Engineering a Nanobody Against a DUF3841 Protein

The target is a DUF3841 domain-containing protein from Spartinivicinus.

Target sequence: MKLWTFQHTKVAEHLEYNNIYYADPKHVDDNWLIAYRWMSERMQERNINIQNSTPIWLWAYQPTFSILYDLLSEHEFSQGICLIEVDVPGEQAIFSCYDQWNTFLYFCLEHKKIPIIDNKYRKMFTSFHDLTHNGIQVTLPYLKREWVSQVKDLTHYIRSNDWCENNSLISFETNV

Starting nanobody sequence: EVQLVESGGGLVQAGGSLRLSCVASGITLRNLPMAWYRQPPGNERDWVATIQPFGTYYADSVKGRFTVSRDNAKNTLYLQMNSLEPEDTATYYCWDQYNKIWGQGTLVTVSS

Predicted starting complex, target first:
């Protein structure tokens, strides 16, 4: 299946020379690690080996330039940003409800612990079937070089505002 | 150099309102995940509200009373606090999640 992720350009560079990329927990806000660990446990329950890394977050649909403008900060552009298209085995991907994930995440942030009873939150993995692609998020345990089909460096779009109204898909075939 | 400067704190009676401001310099706030935290006297720093590109999130204790917003033209984050209670007494901090930078804080005191 095809999935899309915005990543630091260093991730794409890493995959040119290495077969696998694992997200580093040190790059996650310490306040979010409780919730991220809970997601990793749900992945392990589904026979997805995530080891000591954190989930990689992806879109189930190809993003537009307007989404790029509305989602990414100047901080992310200043560090270098690319769009990576991957073609992955379906068994490696977990789909979930974006809104229910954020409800869980901010519960963990406020209370500094996971809920004692989490069964209503586990519905995030089944409640997404009636959602449009905008309400759906995807997690992977890592990126493999063999899964990467296309990479587009987006760093040069920093400070251009002419793309903020562009609902066209981000194309991989040209840099124009 | 990145700096966050909070203002708008003070003494207010219960039921009153205040608007806190956090002016950023050295960074652009547009689409930057930003949060408000508060530290009650003698307690740890607690999360209050977060603003992200497509969503705002609130602690249960402040839902319906507090509103986080930003003005990109002024590079300023706001916290509108309504129906204030004595339990809201704290030093309020803005937080830049990506750069991991705290402001210096602004004191809010709610009297009964």
């Amino acid at each position: 299946m095809k999935l899309w992720t915005f990543q630091h350009t260093k991730v794409a560079e890493h995959l040119e020379y290495n077969n696998i990329y694992y997200a580093d927990p040190k790059h996650v806000d310490d306040n979010w690690l409780i919730a991220y660990r809970w997601m990793s446990e749900r992945m392990q329950e589904r026979n997805i080996n995530i080891q000591n890394s954190t989930p990689i977050w992806l879109w189930a649909y190809q993003p537009t330039f307007s989404i790029l403008y509305d989602l990414l900060s100047e901080h992310e552009f200043s560090q270098g940003i690319c769009l990576i298209e991957v073609d992955v085995p379906g068994e490696q991907a977990i789909f979930s409800c974006y809104d229910q994930w954020n409800t869980f995440l901010y519960f963990c942030l406020e209370h500094k612990k996971i809920p004692i009873i989490d069964n209503k939150y586990r519905k995030m993995f089944t409640s997404f079937h009636d959602l449009t692609h905008n309400g759906i998020q995807v997690t992977l345990p890592y990126l493999k070089r063999e899964w990467v089909s296309q990479v587009k460096d987006l760093t040069h779009y920093i400070r251009s505002n002419d793309w903020c109204e562009n609902n066209s898909l981000i194309s991989f075939e040209t840099n124009v | 150099e990145v700096q966050l400067v909070e203002s708008g704190g003070g003494l207010v009676q219960a039921g009153g309102s205040l608007r806190l401001s956090c002016v950023a310099s050295g960074i652009t706030l547009r689409n930057l995940p930003m949060a408000w935290y508060r530290q009650p006297p003698g307690n740890e720093r607690d999360w209050v509200a977060t603003i992200q590109p497509f969503g705002t999130y609130y602690a249960d204790s402040v839902k319906g009373r507090f509103t986080v917003s930003r003005d990109n033209a002024k590079n300023t984050l706001y916290l509108q606090m309504n129906s204030l209670e004595p339990e809201d007494t704290a030093t309020y901090y803005c937080w830049d999640q990506y750069n991991k930078i705290w402001g210096q804080g602004t004191l809010v005191t709610v009297s009964s």

All structures and outcomes here are a model's predictions, not laboratory measurements.

The first design changes the nanobody's phenylalanine 54 to glycine (each chain is numbered sequentially), and computed binding goes down sharply. In the starting nanobody, Phe54 lies in the CDR2 loop and rests against the target's Asp70 and Leu71. With glycine, the model cannot place the nanobody reliably, possibly because no side chain is left to cover the nonpolar Leu71. The starting sequence remains the current lead.

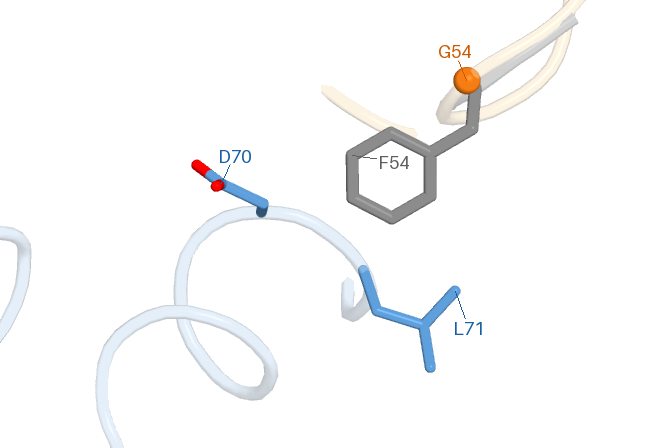
Phenylalanine 54 to glycine is overlaid on the earlier pose, with the old side chain in gray, the new residue in orange and the target's Asp70 and Leu71 in blue. Each close-up shows one of several predicted models, with close polar atoms joined by dashes; the text follows the consensus of the predictions, so the two can differ.

Changing tyrosine 57 to aspartate, also in CDR2, is predicted to be deleterious. Tyr57 lies against the target's Asn102 and Tyr106, whereas the variant has no dependable binding geometry. A short, charged side chain may be a poor neighbor for the aromatic ring of Tyr106.

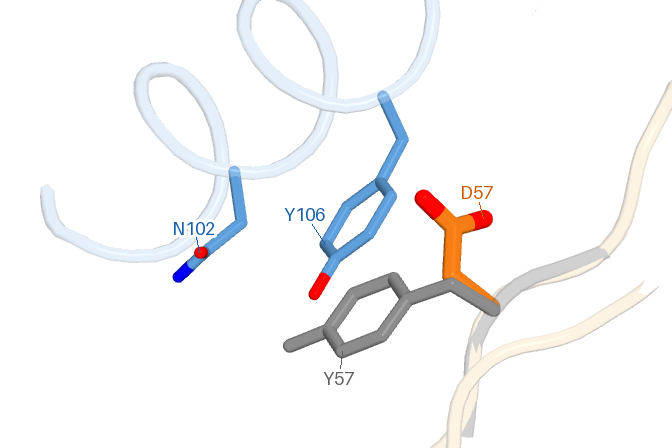
Tyrosine 57 to aspartate is overlaid on the earlier pose beside target Asn102 and Tyr106.

A design changing asparagine 31 to tryptophan in CDR1 is far less likely to bind, by the model. The nanobody's Asn31 hydrogen bonds to the target backbone at Tyr69, Asp70 and Leu72, and nestles against Leu71, Leu72 and Ser73. Backbone groups have little freedom to move toward a new partner, so a bulky indole probably cannot stand in for the small amide. No reliable complex emerges.

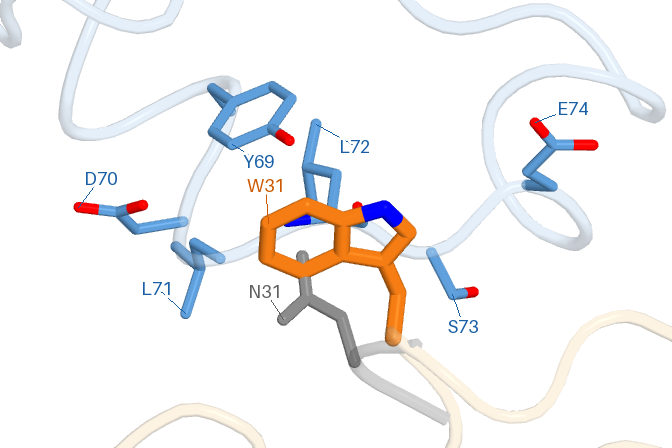
Asparagine 31 to tryptophan appears on the earlier pose with target residues Tyr69 through Glu74.

Changing the same asparagine 31 to phenylalanine makes the modelled interaction much weaker and leaves the nanobody's placement uncertain. A phenyl ring has no polar group with which to reproduce the amide's hydrogen bonds to the target backbone. Any added hydrophobic surface near the target's Leu71 and Leu72 apparently fails to compensate.

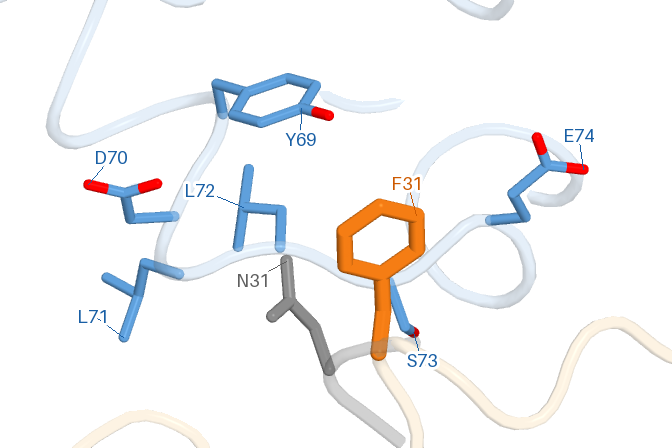
Asparagine 31 to phenylalanine appears on the earlier pose with target residues Tyr69 through Glu74.

The next design changes alanine 59 to tryptophan and underperforms badly in silico. Ala59, at the end of CDR2, touches the target's Glu110, which also hydrogen bonds to the backbone of the nanobody's Asp60. A large ring could crowd this close approach, although the variant yields no structure firm enough to confirm it.

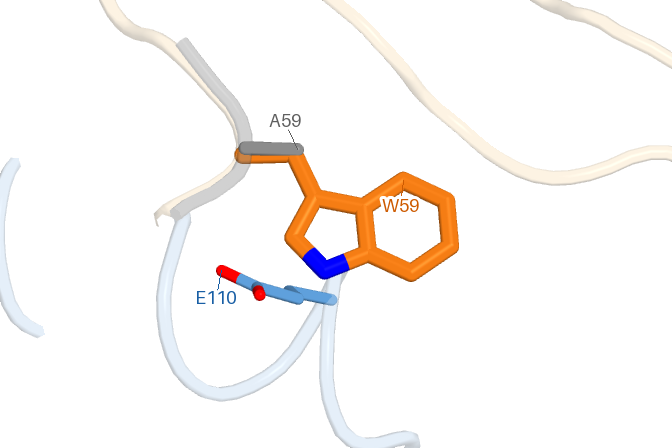
Alanine 59 to tryptophan is shown beside target Glu110.

Two substitutions together, asparagine 31 to leucine and tyrosine 57 to glutamine, send computed binding far down. The model finds no convincing arrangement for the complex. Leucine is close to asparagine in size, but its side chain cannot hydrogen bond to the target backbone, while glutamine removes the ring that meets the target's Asn102 and Tyr106. The loss cannot be assigned to either substitution alone.

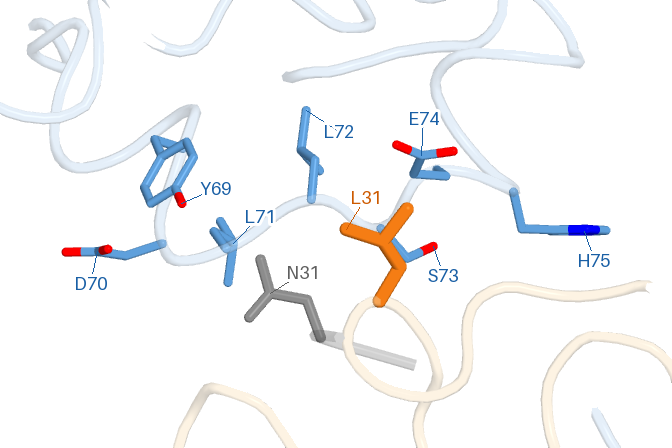
Asparagine 31 to leucine is superimposed on the earlier pose with target residues Tyr69 through His75.

Changing tyrosine 57 to phenylalanine is predicted to be strongly deleterious. Only a hydroxyl is removed, and a ring remains available to lie against the target's Asn102 and Tyr106, yet the nanobody no longer docks with confidence. Tyr57 shows no hydrogen bond to the target in the current lead, so the contacts do not explain this result.

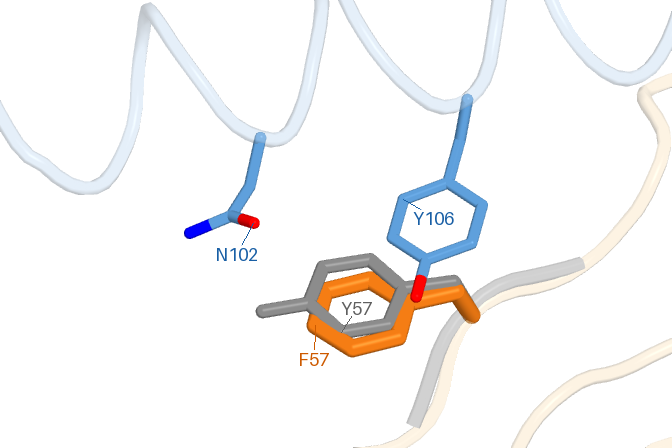
Tyrosine 57 to phenylalanine is superimposed on the earlier pose near target Asn102 and Tyr106.

With a change of phenylalanine 54 to histidine, the modelled interaction gets much weaker. Histidine keeps a flat ring where Phe54 meets the target's Asp70 and Leu71, but it is smaller and more polar, and the resulting pose is unreliable. Together with the glycine result, this suggests that the position needs nonpolar bulk.

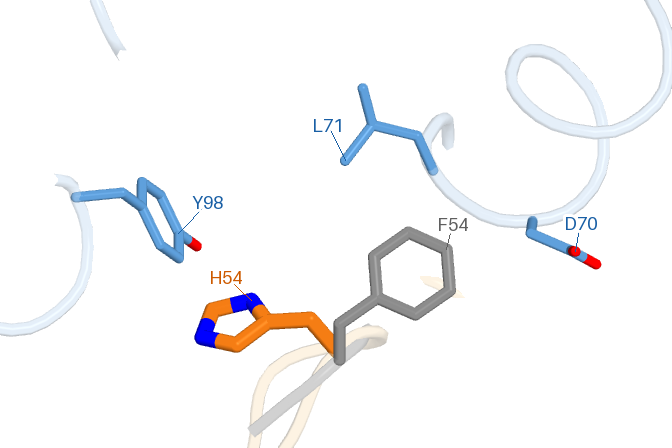
Phenylalanine 54 to histidine is overlaid on the earlier pose with target Asp70, Leu71 and Tyr98.

In CDR3, changing glutamine 97 to valine leaves the nanobody much less likely to bind, by the model. Gln97 lies along the target's Asp29 and Trp32, while the valine design has no well-defined placement. Valine is short, branched and nonpolar, so it may lack both the reach and the polarity that suit these neighbors.

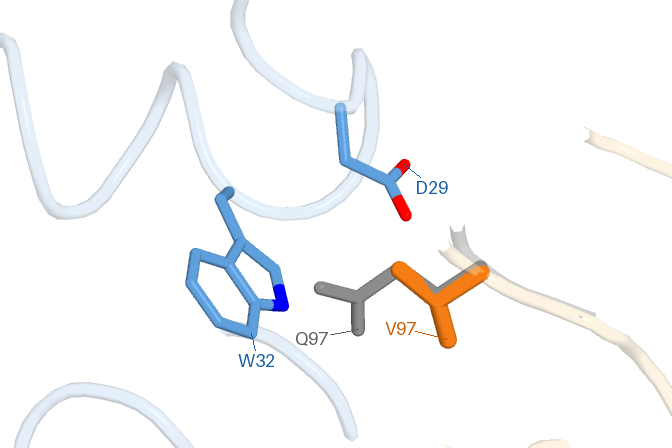
Glutamine 97 to valine appears on the earlier pose beside target Asp29 and Trp32.

Changing glutamine 97 to methionine also lowers computed binding greatly. Methionine has roughly the length and flexibility of glutamine, yet it gives no trustworthy complex either. Reach alone therefore seems insufficient, and the polar amide is probably what suits the target's Asp29 and Trp32. The current lead is still the starting sequence.

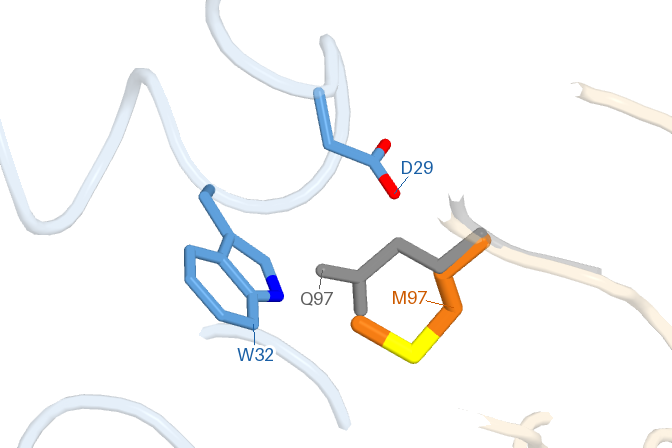
Glutamine 97 to methionine appears on the earlier pose beside target Asp29 and Trp32.

A design changing the nanobody's tyrosine 98 to serine outperforms the current lead in silico. This CDR3 tyrosine leans on the target's His75 and Glu76 and hydrogen bonds to Glu76, whereas serine only grazes His75. Elsewhere, the nanobody's Phe54 gains contact with target Ile67, and its Gln97 loses contact with target Asp29. The local losses do not explain the improvement, though a smaller residue may let the nanobody settle differently. The Ser98 design becomes the current lead.

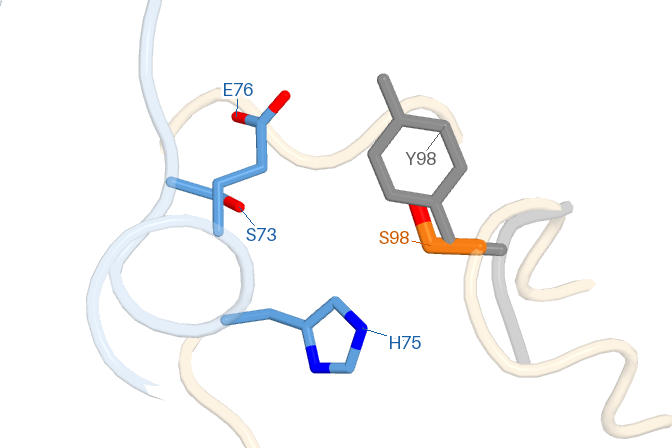
Tyrosine 98 to serine is shown with target Ser73, His75 and Glu76.

On that background, threonine 28 to serine and proline 33 to isoleucine are introduced together in CDR1, and the modelled interaction gets stronger. In the current lead, Thr28 both touches and hydrogen bonds to the target's Glu74; serine keeps the contact without the bond. Pro33 has no consistent partner, whereas isoleucine reaches the target's Trp32, whose broad ring suits a nonpolar side chain.

The nanobody's Arg30 also gains a hydrogen bond to the backbone of target Leu72, and its Gln52 gains one to target Tyr98 along with packing against Tyr106. The Trp32 contact is a plausible source of the improvement, but neither substitution is tested alone. Both are carried forward.

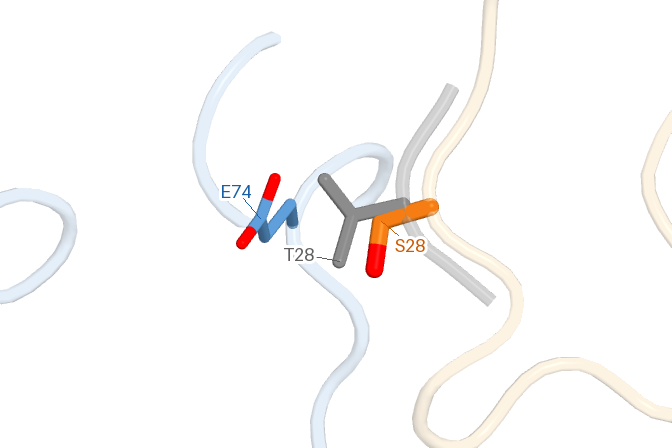
Threonine 28 to serine is shown beside target Glu74.

Changing asparagine 31 to arginine is predicted to be highly deleterious. In the current lead, Asn31 hydrogen bonds to the target backbone at Tyr69 and Leu72 and fits against Leu71 through Ser73. Arginine retains only a contact with Leu72. The disturbance spreads along CDR1, as Arg30 loses its hydrogen bonds to the target backbone and Leu32 parts from target Ser73. Like the earlier replacements, this suggests that a compact amide is needed to seat the loop.

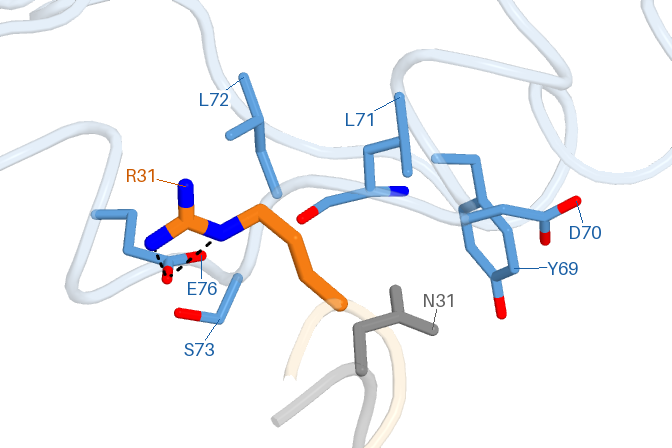
Asparagine 31 to arginine is shown with target residues Tyr69 through Ser73 and Glu76.

Changing phenylalanine 54 to leucine is predicted to be about neutral. Phe54 now sits among the target's Ile67, Asp70, Leu71 and Tyr98. Leucine keeps Leu71 and Tyr98, gives up Ile67 and Asp70, and picks up Trp59. Although glycine and histidine were tested on a different background, the comparison suggests that hydrophobic bulk matters more here than aromaticity. The current lead keeps Phe54.

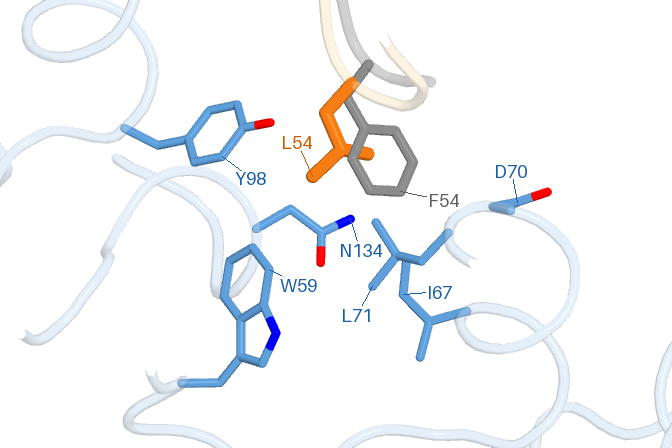
Phenylalanine 54 to leucine is shown among target Trp59, Ile67, Asp70, Leu71, Tyr98 and Asn134.

With a change of tyrosine 57 to glycine, computed binding goes up. The ring's packing against the target's Asn102 and Tyr106 gives way to a faint contact with Tyr106. Elsewhere, the nanobody's Trp95 gains a hydrogen bond to target Asp29, and links to target Lys112 seen in the starting complex return: a hydrogen bond from the Arg45 backbone and a salt bridge from Asp46. The recently gained contacts of the nanobody's Arg30 and Gln52 are lost.

Removing the side chain may allow a repositioning that aspartate and phenylalanine do not. Those were tested on the starting sequence, however, so the intervening substitutions may also matter. Gly57 joins the current lead.

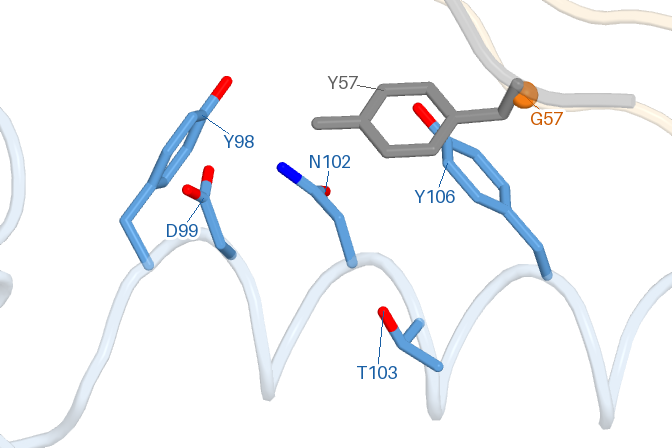
Tyrosine 57 to glycine is shown with target Tyr98, Asp99, Asn102, Thr103 and Tyr106.

A design changing arginine 30 to alanine underperforms the current lead by a wide margin in silico. Arg30, in CDR1, lies against the target's Tyr69 and hydrogen bonds to its backbone. A methyl group offers neither the reach nor the hydrogen bond donors of arginine, which may be why the model cannot settle on a complex.

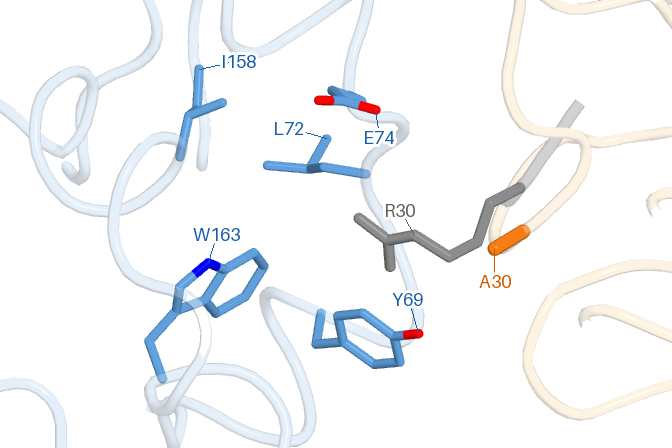
Arginine 30 to alanine is shown with target Tyr69, Leu72, Glu74, Ile158 and Trp163.

Combining serine 28 to aspartate with proline 53 to threonine makes the nanobody far less likely to bind, by the model. In the current lead, Ser28 touches the target's Glu74, and Pro53 in CDR2 touches its Leu71; the variant has no credible pose. Aspartate could repel Glu74, and threonine could loosen a turn that proline holds rigid, but the effects cannot be separated. Neither substitution is kept.

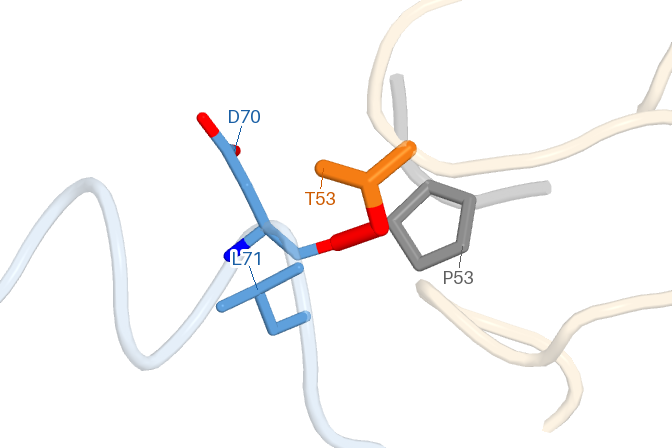
Proline 53 to threonine is shown beside target Asp70 and Leu71.

The best design overall carries threonine 28 to serine, proline 33 to isoleucine, tyrosine 57 to glycine and tyrosine 98 to serine. It far outperforms the starting nanobody in silico, and its interface is predicted with confidence.

Final nanobody sequence: EVQLVESGGGLVQAGGSLRLSCVASGISLRNLIMAWYRQPPGNERDWVATIQPFGTGYADSVKGRFTVSRDNAKNTLYLQMNSLEPEDTATYYCWDQSNKIWGQGTLVTVSS

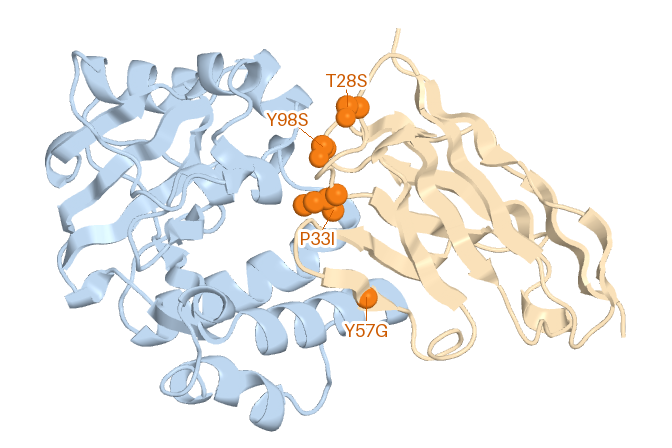
The final complex shows the target in pale blue and the nanobody in pale orange, with side chains that differ from the start as orange spheres.

Against this target, the predictions favor a CDR1 that grips the backbone from Tyr69 to Leu72, using arginine at nanobody position 30 and asparagine at 31. They favor a sizable hydrophobic residue at 54, either phenylalanine or leucine, over the target's Leu71, and glutamine at 97 beside its Asp29 and Trp32. In the final model, the nanobody's Trp47 and Gln52 also engage the target helix bearing Tyr106, and its Glu44 and Asp46 pair with target Lys112, although these positions are not varied.

The predictions also favor small residues at several nanobody positions: alanine at 59, serine at 98 and, on the improved background, glycine at 57. Isoleucine at 33 is favored together with serine at 28. They argue against aromatic or long charged residues at 31, alanine at 30, glycine or histidine at 54, aspartate or phenylalanine at 57, tryptophan at 59, nonpolar replacements at 97, and the pairing of aspartate at 28 with threonine at 53.